# Tuning a nanobody against a RelE family toxin

The target, a type II toxin-antitoxin system RelE family toxin from Roseobacteraceae (possibly just one domain of it): MKFEILFRSAAMKQFQALSKTDQRLVAAKIDKLGEDASPAGSKKLKGHDSLWRIRSGSLRVVYLQPDSEGRIFILKIGNRGRIYRNL

The starting binder, a 119-residue nanobody: QVQLVESGGGLVQAGGSLRLSCGASGTDAFIQHAGWYRQASGKQRELVASINFFGKTNYADSVKGRFTISRDNAKNTVYLQMNSLKPEDTAVYYCKARLTSDGSSSEYWGQGTQVTVSS

The site on the toxin combines a strand carrying E4, I5, L6 and F7 with helical residues including S9, M12, F15, A27, I30 and D31. The nanobody meets it with all three CDR loops. Numbering runs sequentially along each chain, not by an antibody scheme.

All structures and binding effects described here are computed, not measured. Each mutant is built from the best design so far, the incumbent, and compared with it. Mutations are always in the nanobody.

## The aromatic residues of CDR1 and CDR2

The first mutant is F30Y/F54L/S101N. In CDR1, F30 packs against the toxin's M12. In CDR2, F54 lies against toxin residues F7, F15, A27, I30 and D31, while S101 in CDR3 only grazes S9. Predicted affinity is about the same, and the starting design stays. Y30 spreads across the toxin's S9, M12 and K13, L54 loses F15, and N101 makes no lasting contact. The nanobody's Q32 also loses its hydrogen bond to the backbone of toxin I5. Gains and losses may be cancelling.

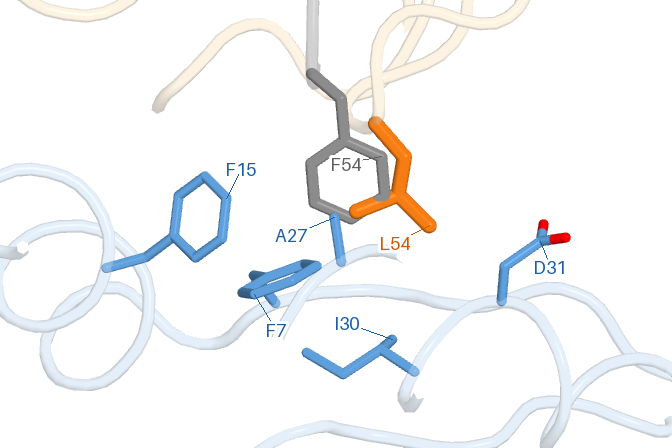
F54L beside toxin residues F7, F15, A27, I30 and D31, with the old side chain in gray, the new one in orange and the toxin's residues in blue. Here and below, any dashes link polar atoms that lie close in one sampled model; the description keeps to bonds found in a majority of the models.

F30V/F53G/T100V changes a residue in each loop. F30 rests on the toxin's M12, F53 in CDR2 covers F7, M12 and F15, and T100 in CDR3 brushes F7. The combination is predicted to weaken binding, and it has no reliable bound structure. Removing two aromatic rings plausibly costs hydrophobic packing, though no single mutation can be blamed.

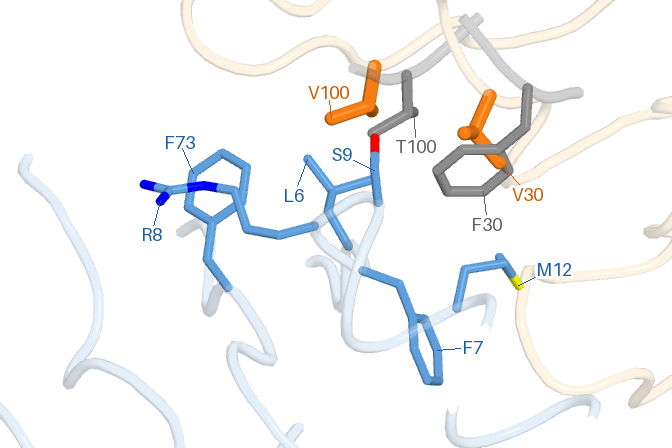
F30V and T100V, with toxin residues including F7, S9 and M12.

## The middle of CDR3

D102Y replaces an aspartate that hydrogen-bonds to the backbone of the toxin's S9. Predicted affinity decreases, and the mutant cannot be placed on the toxin with confidence. S9 lies at the start of a helix, where exposed backbone NH groups often suit a small carboxylate. A bulky tyrosine may be a poor substitute.

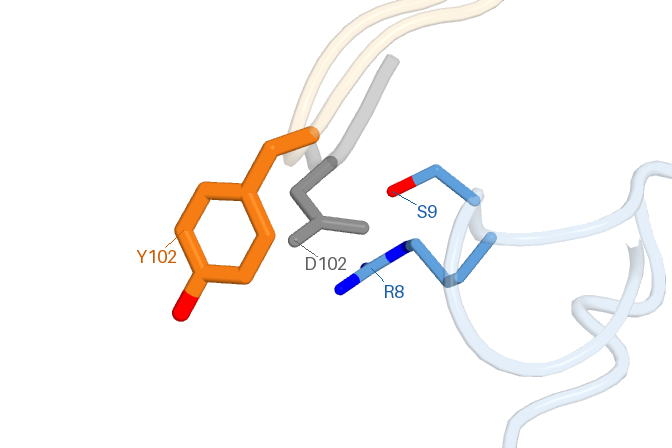
D102Y near the toxin's R8 and S9.

Next door, G103P changes a glycine that makes only glancing contact with the toxin's R8. Predicted affinity increases, and this mutant becomes the incumbent. The proline has no steady contact of its own, but the nanobody's T100 now packs against toxin F7 and S9 and hydrogen-bonds to S9. Glycine allows many backbone shapes and proline few, so the likely explanation is that CDR3 is held in a shape that presents T100 to the toxin.

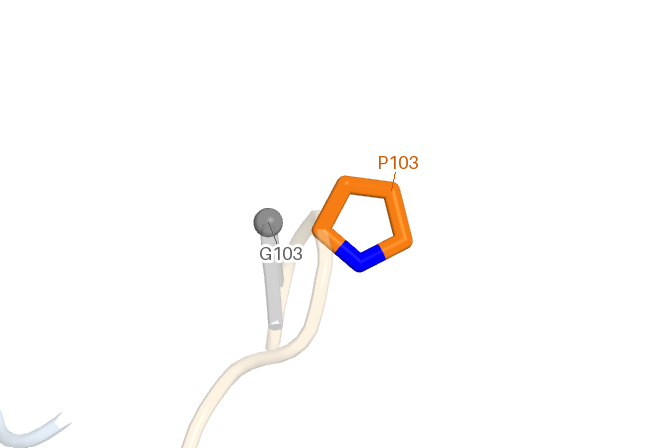
G103P, with no toxin residue close enough to be drawn.

## CDR1 along the strand and helix

H33P alters a CDR1 histidine that only skims the toxin's E4. It is predicted to weaken binding, and no dependable pose emerges. So light a contact hardly explains the loss. Proline removes a backbone NH and restricts the chain, which may disturb the nanobody's own structure beside Q32.

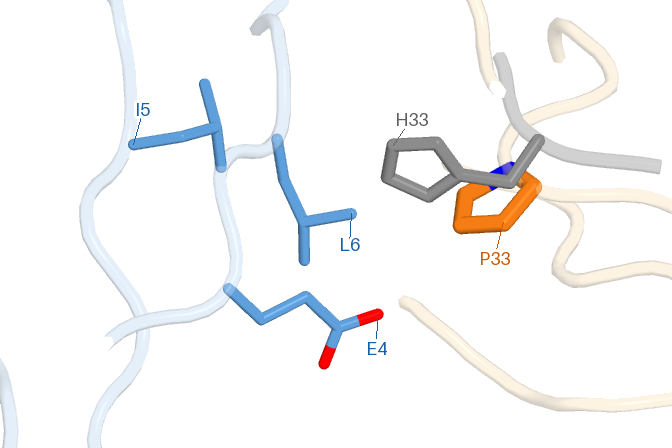
H33P alongside toxin residues E4, I5 and L6.

F30W enlarges a ring that, in the incumbent, packs against the toxin's M12, K13 and Q16. Predicted affinity decreases. W30 keeps M12 and Q16 but loses K13, and the effects spread: the nanobody's T100 lets go of toxin S9, and its framework residue N73 leaves Q16. Its H33 gains packing on toxin E4, but its R98 comes close to the like-charged R71. The larger indole seems to shift how the whole nanobody sits.

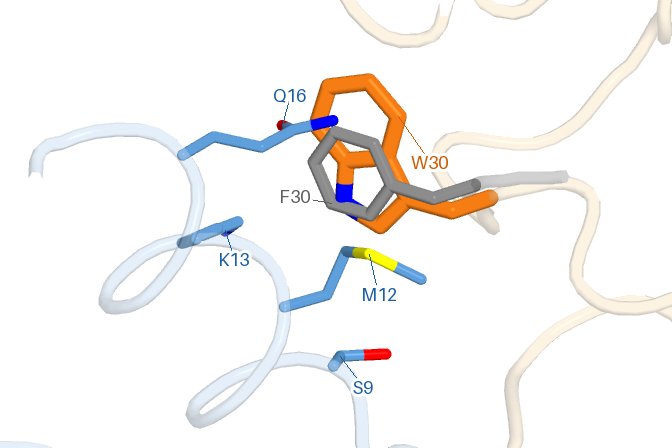
F30W against the toxin's S9, M12, K13 and Q16.

## Side chains facing the toxin's strand

F53Q puts a polar amide in place of a CDR2 ring now packed against the toxin's F7 and F15. The mutation is predicted to strengthen binding, and it joins G103P in the incumbent. Q53 gives up F15, still packs on F7, and adds a hydrogen bond to the backbone of toxin I5. An exposed strand offers backbone groups that a phenyl ring cannot pair with, and satisfying one appears to be worth more than the lost packing.

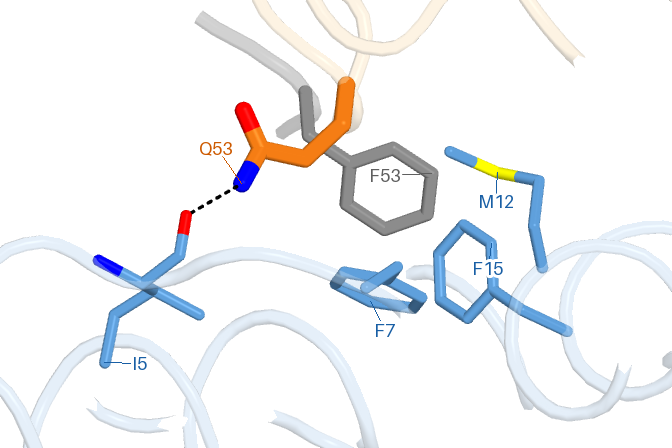
F53Q with toxin residues I5, F7, M12 and F15.

R98W acts on a CDR3 arginine that forms a salt bridge with the toxin's E4 and packs on L6. Predicted affinity decreases. W98 lies against both E4 and L6, but the salt bridge is gone. A bulky, largely nonpolar ring is probably a poor neighbour for the glutamate's charge.

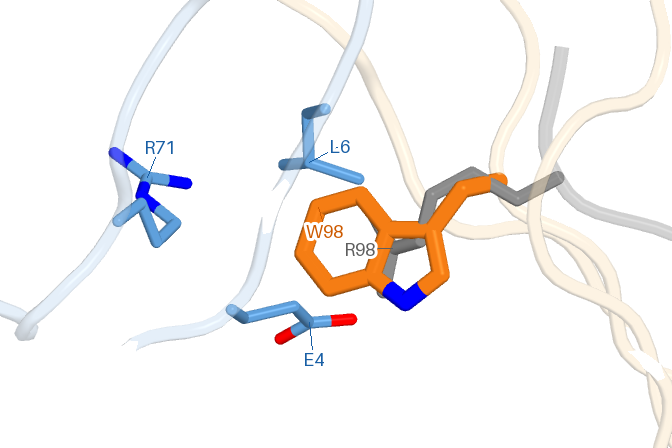
R98W near the toxin's E4, L6 and R71.

Q32M/Q53D/T100Q changes three hydrogen-bonding residues. Q32 now packs on the toxin's L6, F7 and M12 and bonds to the F7 backbone. Q53 bonds to the I5 backbone and touches F7, while T100 packs along F7, R8, S9 and M12 and bonds to S9. Predicted affinity decreases sharply, leaving no trustworthy model of the complex. Methionine has no amide, aspartate is shorter and charged, and glutamine is longer than threonine. Any of these could upset the fit.

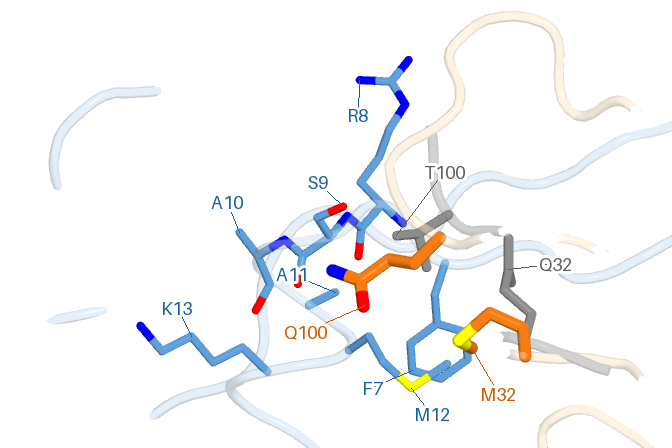
T100Q and Q32M laid onto the earlier design's pose, with toxin residues including F7, R8, S9 and M12.

Q32W changes only the CDR1 glutamine, with its bond to the toxin's F7 backbone and its packing on L6, F7 and M12. This is predicted to weaken binding greatly, and the binding mode becomes uncertain. Tryptophan may be too large for the space, and it cannot reproduce the amide's hydrogen-bonding geometry.

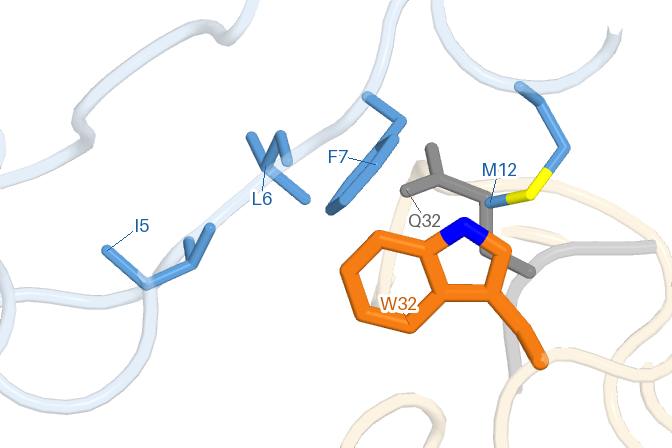
Q32W among toxin residues I5, L6, F7 and M12.

Q32V tries a small, branched side chain against the same toxin residues, L6, F7 and M12. Here too the predicted loss of affinity is large, with no well-defined pose. Excess bulk cannot be the whole story at this position. Valine and tryptophan both lack the amide, which points to the bond with the toxin's backbone.

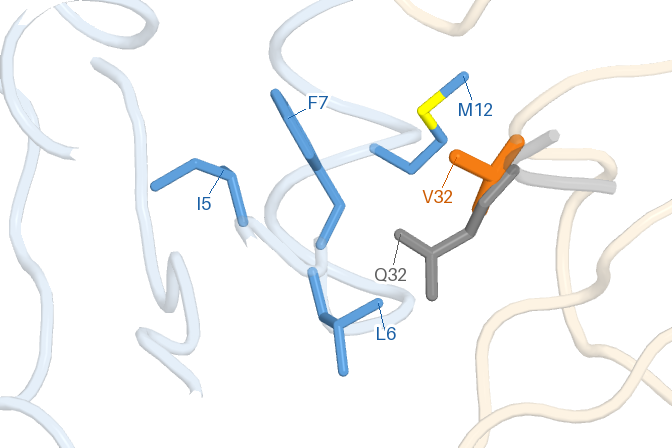
Q32V in the same surroundings of toxin I5, L6, F7 and M12.

In F30I/Q32E/S101I, the residues replaced are F30, which covers the toxin's S9, M12 and K13; Q32, bonded to the F7 backbone; and S101, at the fringe of F7 and R8. Predicted affinity decreases steeply, and the complex cannot be modelled with confidence. The Q32 results make the glutamate a suspect, but this mutant cannot separate it from the two isoleucines.

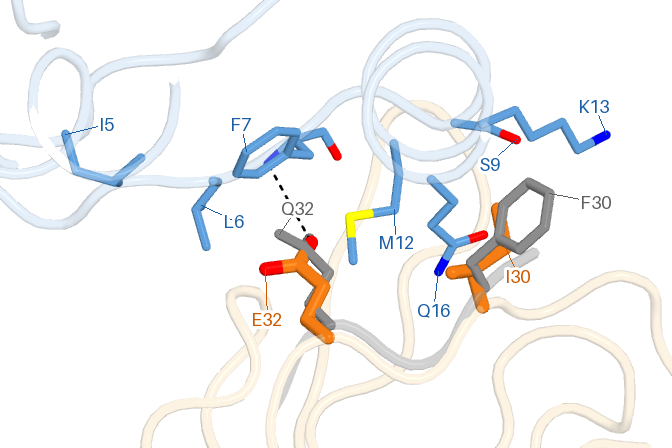
Q32E and F30I, with toxin residues including F7, S9, M12 and K13.

## The hydrophobic patch and the rim near E4

F54L returns as a single mutation. The incumbent's F54 packs against the toxin's F7, F15, A27 and I30. The swap is predicted to weaken binding. L54 reaches all of those residues and D31 too, so the contacts do not account for the result. A flat aromatic ring may simply fill this patch better than leucine does. The earlier neutral result for F54L came with other mutations and a different incumbent.

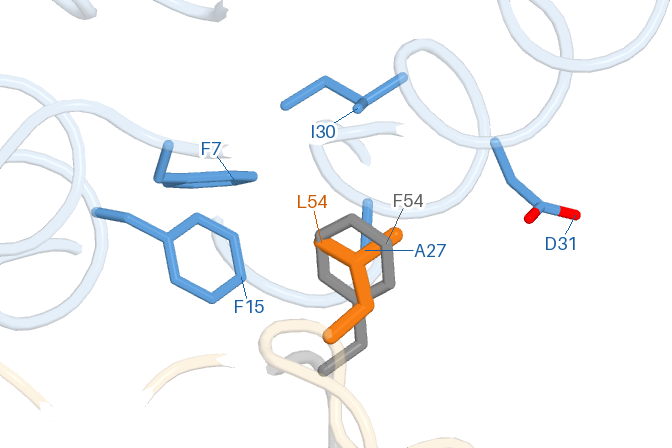
F54L on its own, facing the toxin's F7, F15, A27, I30 and D31.

R98H shortens the side chain that pairs with the toxin's E4 and rests on L6. Predicted affinity is essentially unchanged, so the incumbent stays. H98 hardly reaches either residue, but the nanobody's H33 gains a hydrogen bond to the backbone of toxin I5, which may compensate. The salt bridge thus looks dispensable, suggesting that tryptophan's trouble here involved its bulk or nonpolar surface as well.

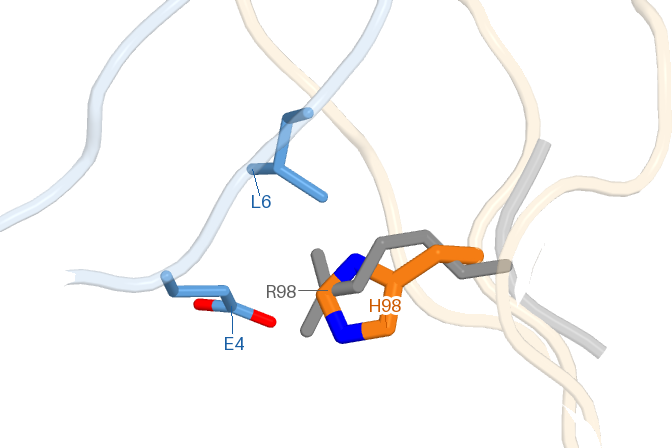
R98H next to toxin residues E4 and L6.

I31Y/N58Y/R98K touches all three loops. I31 in CDR1 grazes the toxin's M12, N58 in CDR2 has no persistent contact, and R98 engages E4 and L6. Predicted affinity increases, and all three mutations are carried forward. K98 keeps the E4 salt bridge without packing on L6, Y31 still only grazes M12, and Y58 makes no steady contact. Elsewhere, the nanobody's S104 gains a backbone hydrogen bond to toxin R71. A small adjustment of CDR3 may be responsible, but none of the mutations is tested alone, so the credit belongs to the set.

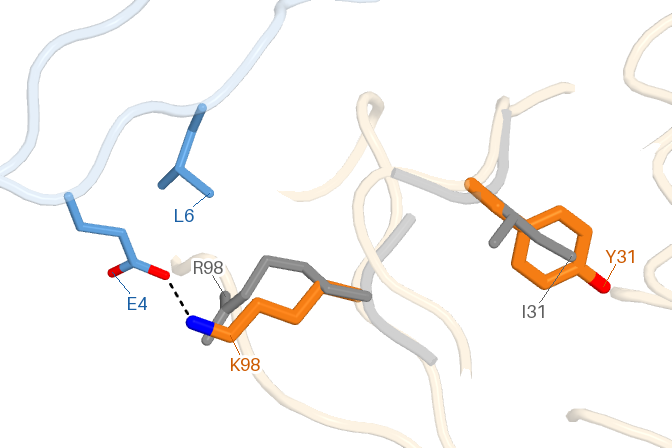
R98K and I31Y, shown with the toxin's E4 and L6.

## The glutamines at the strand's backbone

Q53M replaces the CDR2 glutamine that bonds to the toxin's I5 backbone and packs on F7. It is predicted to weaken binding severely, and no convincing pose is found. Methionine has a similar length but cannot make the same hydrogen bond. The original phenylalanine lacked that bond too, yet had a broad ring to pack with, so methionine may offer neither advantage.

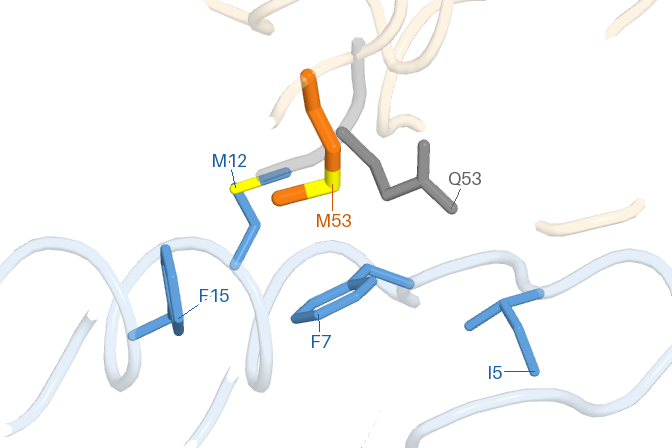
Q53M beside toxin residues I5, F7, M12 and F15.

Q32E, now without companion mutations, changes the glutamine that packs on the toxin's L6 and F7 and bonds to the F7 backbone. Predicted affinity decreases drastically, and the nanobody's placement is again unresolved. Glutamate has almost the same shape, but it trades the amide's hydrogen-bond donor for a negative charge. That suggests the position needs a donor, or cannot bury a charge, or both.

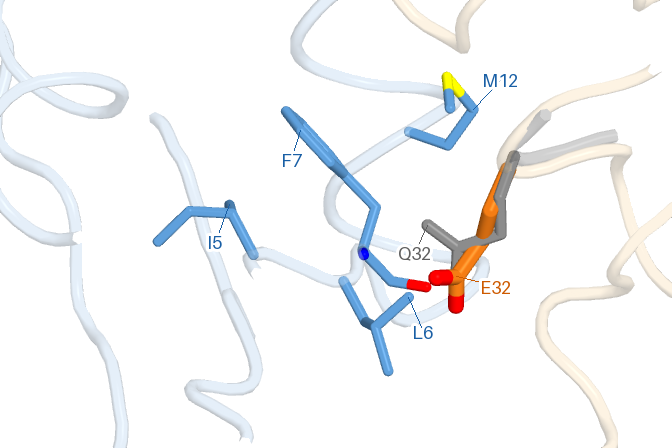
Q32E laid onto the earlier design's pose, with the toxin's I5, L6, F7 and M12.

## What the toxin wants from a binder

The best design overall carries I31Y/F53Q/N58Y/R98K/G103P: QVQLVESGGGLVQAGGSLRLSCGASGTDAFYQHAGWYRQASGKQRELVASINQFGKTYYADSVKGRFTISRDNAKNTVYLQMNSLKPEDTAVYYCKAKLTSDPSSSEYWGQGTQVTVSS

Its predicted binding is far stronger than that of the starting nanobody, although the modelled interface is only moderately confident.

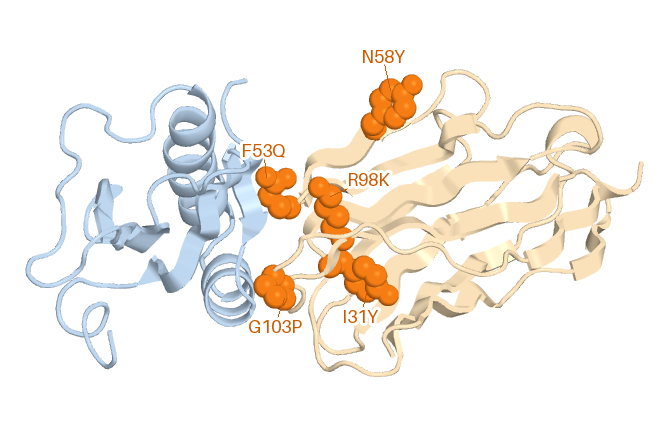
The final complex, with the toxin in pale blue, the nanobody in pale orange and the side chains that differ from the start as orange spheres.

The predictions favor a binder that pairs neutral amides with the backbone of the toxin's strand. The nanobody's Q32 bonds to toxin F7 and its Q53 to I5, and every replacement tried for either glutamine brings a large predicted loss. Beside them, the models prefer phenylalanine to leucine at nanobody position 54, against toxin F7, A27 and I30. They also prefer it to tryptophan at position 30, against toxin S9, M12 and K13, while framework N73 bonds to the nearby toxin Q16.

In CDR3, the predictions favor proline at 103, which appears to seat T100 against the toxin from F7 to M12. The nanobody's P103, S104 and S105 also hydrogen-bond to toxin R71. Position 98 is more forgiving: lysine or arginine pairs with toxin E4, and histidine is tolerated.

The changes to avoid, on these predictions, are a charged or nonpolar replacement for Q32, methionine at 53, proline at 33, and added aromatic bulk at 30, 98 or 102.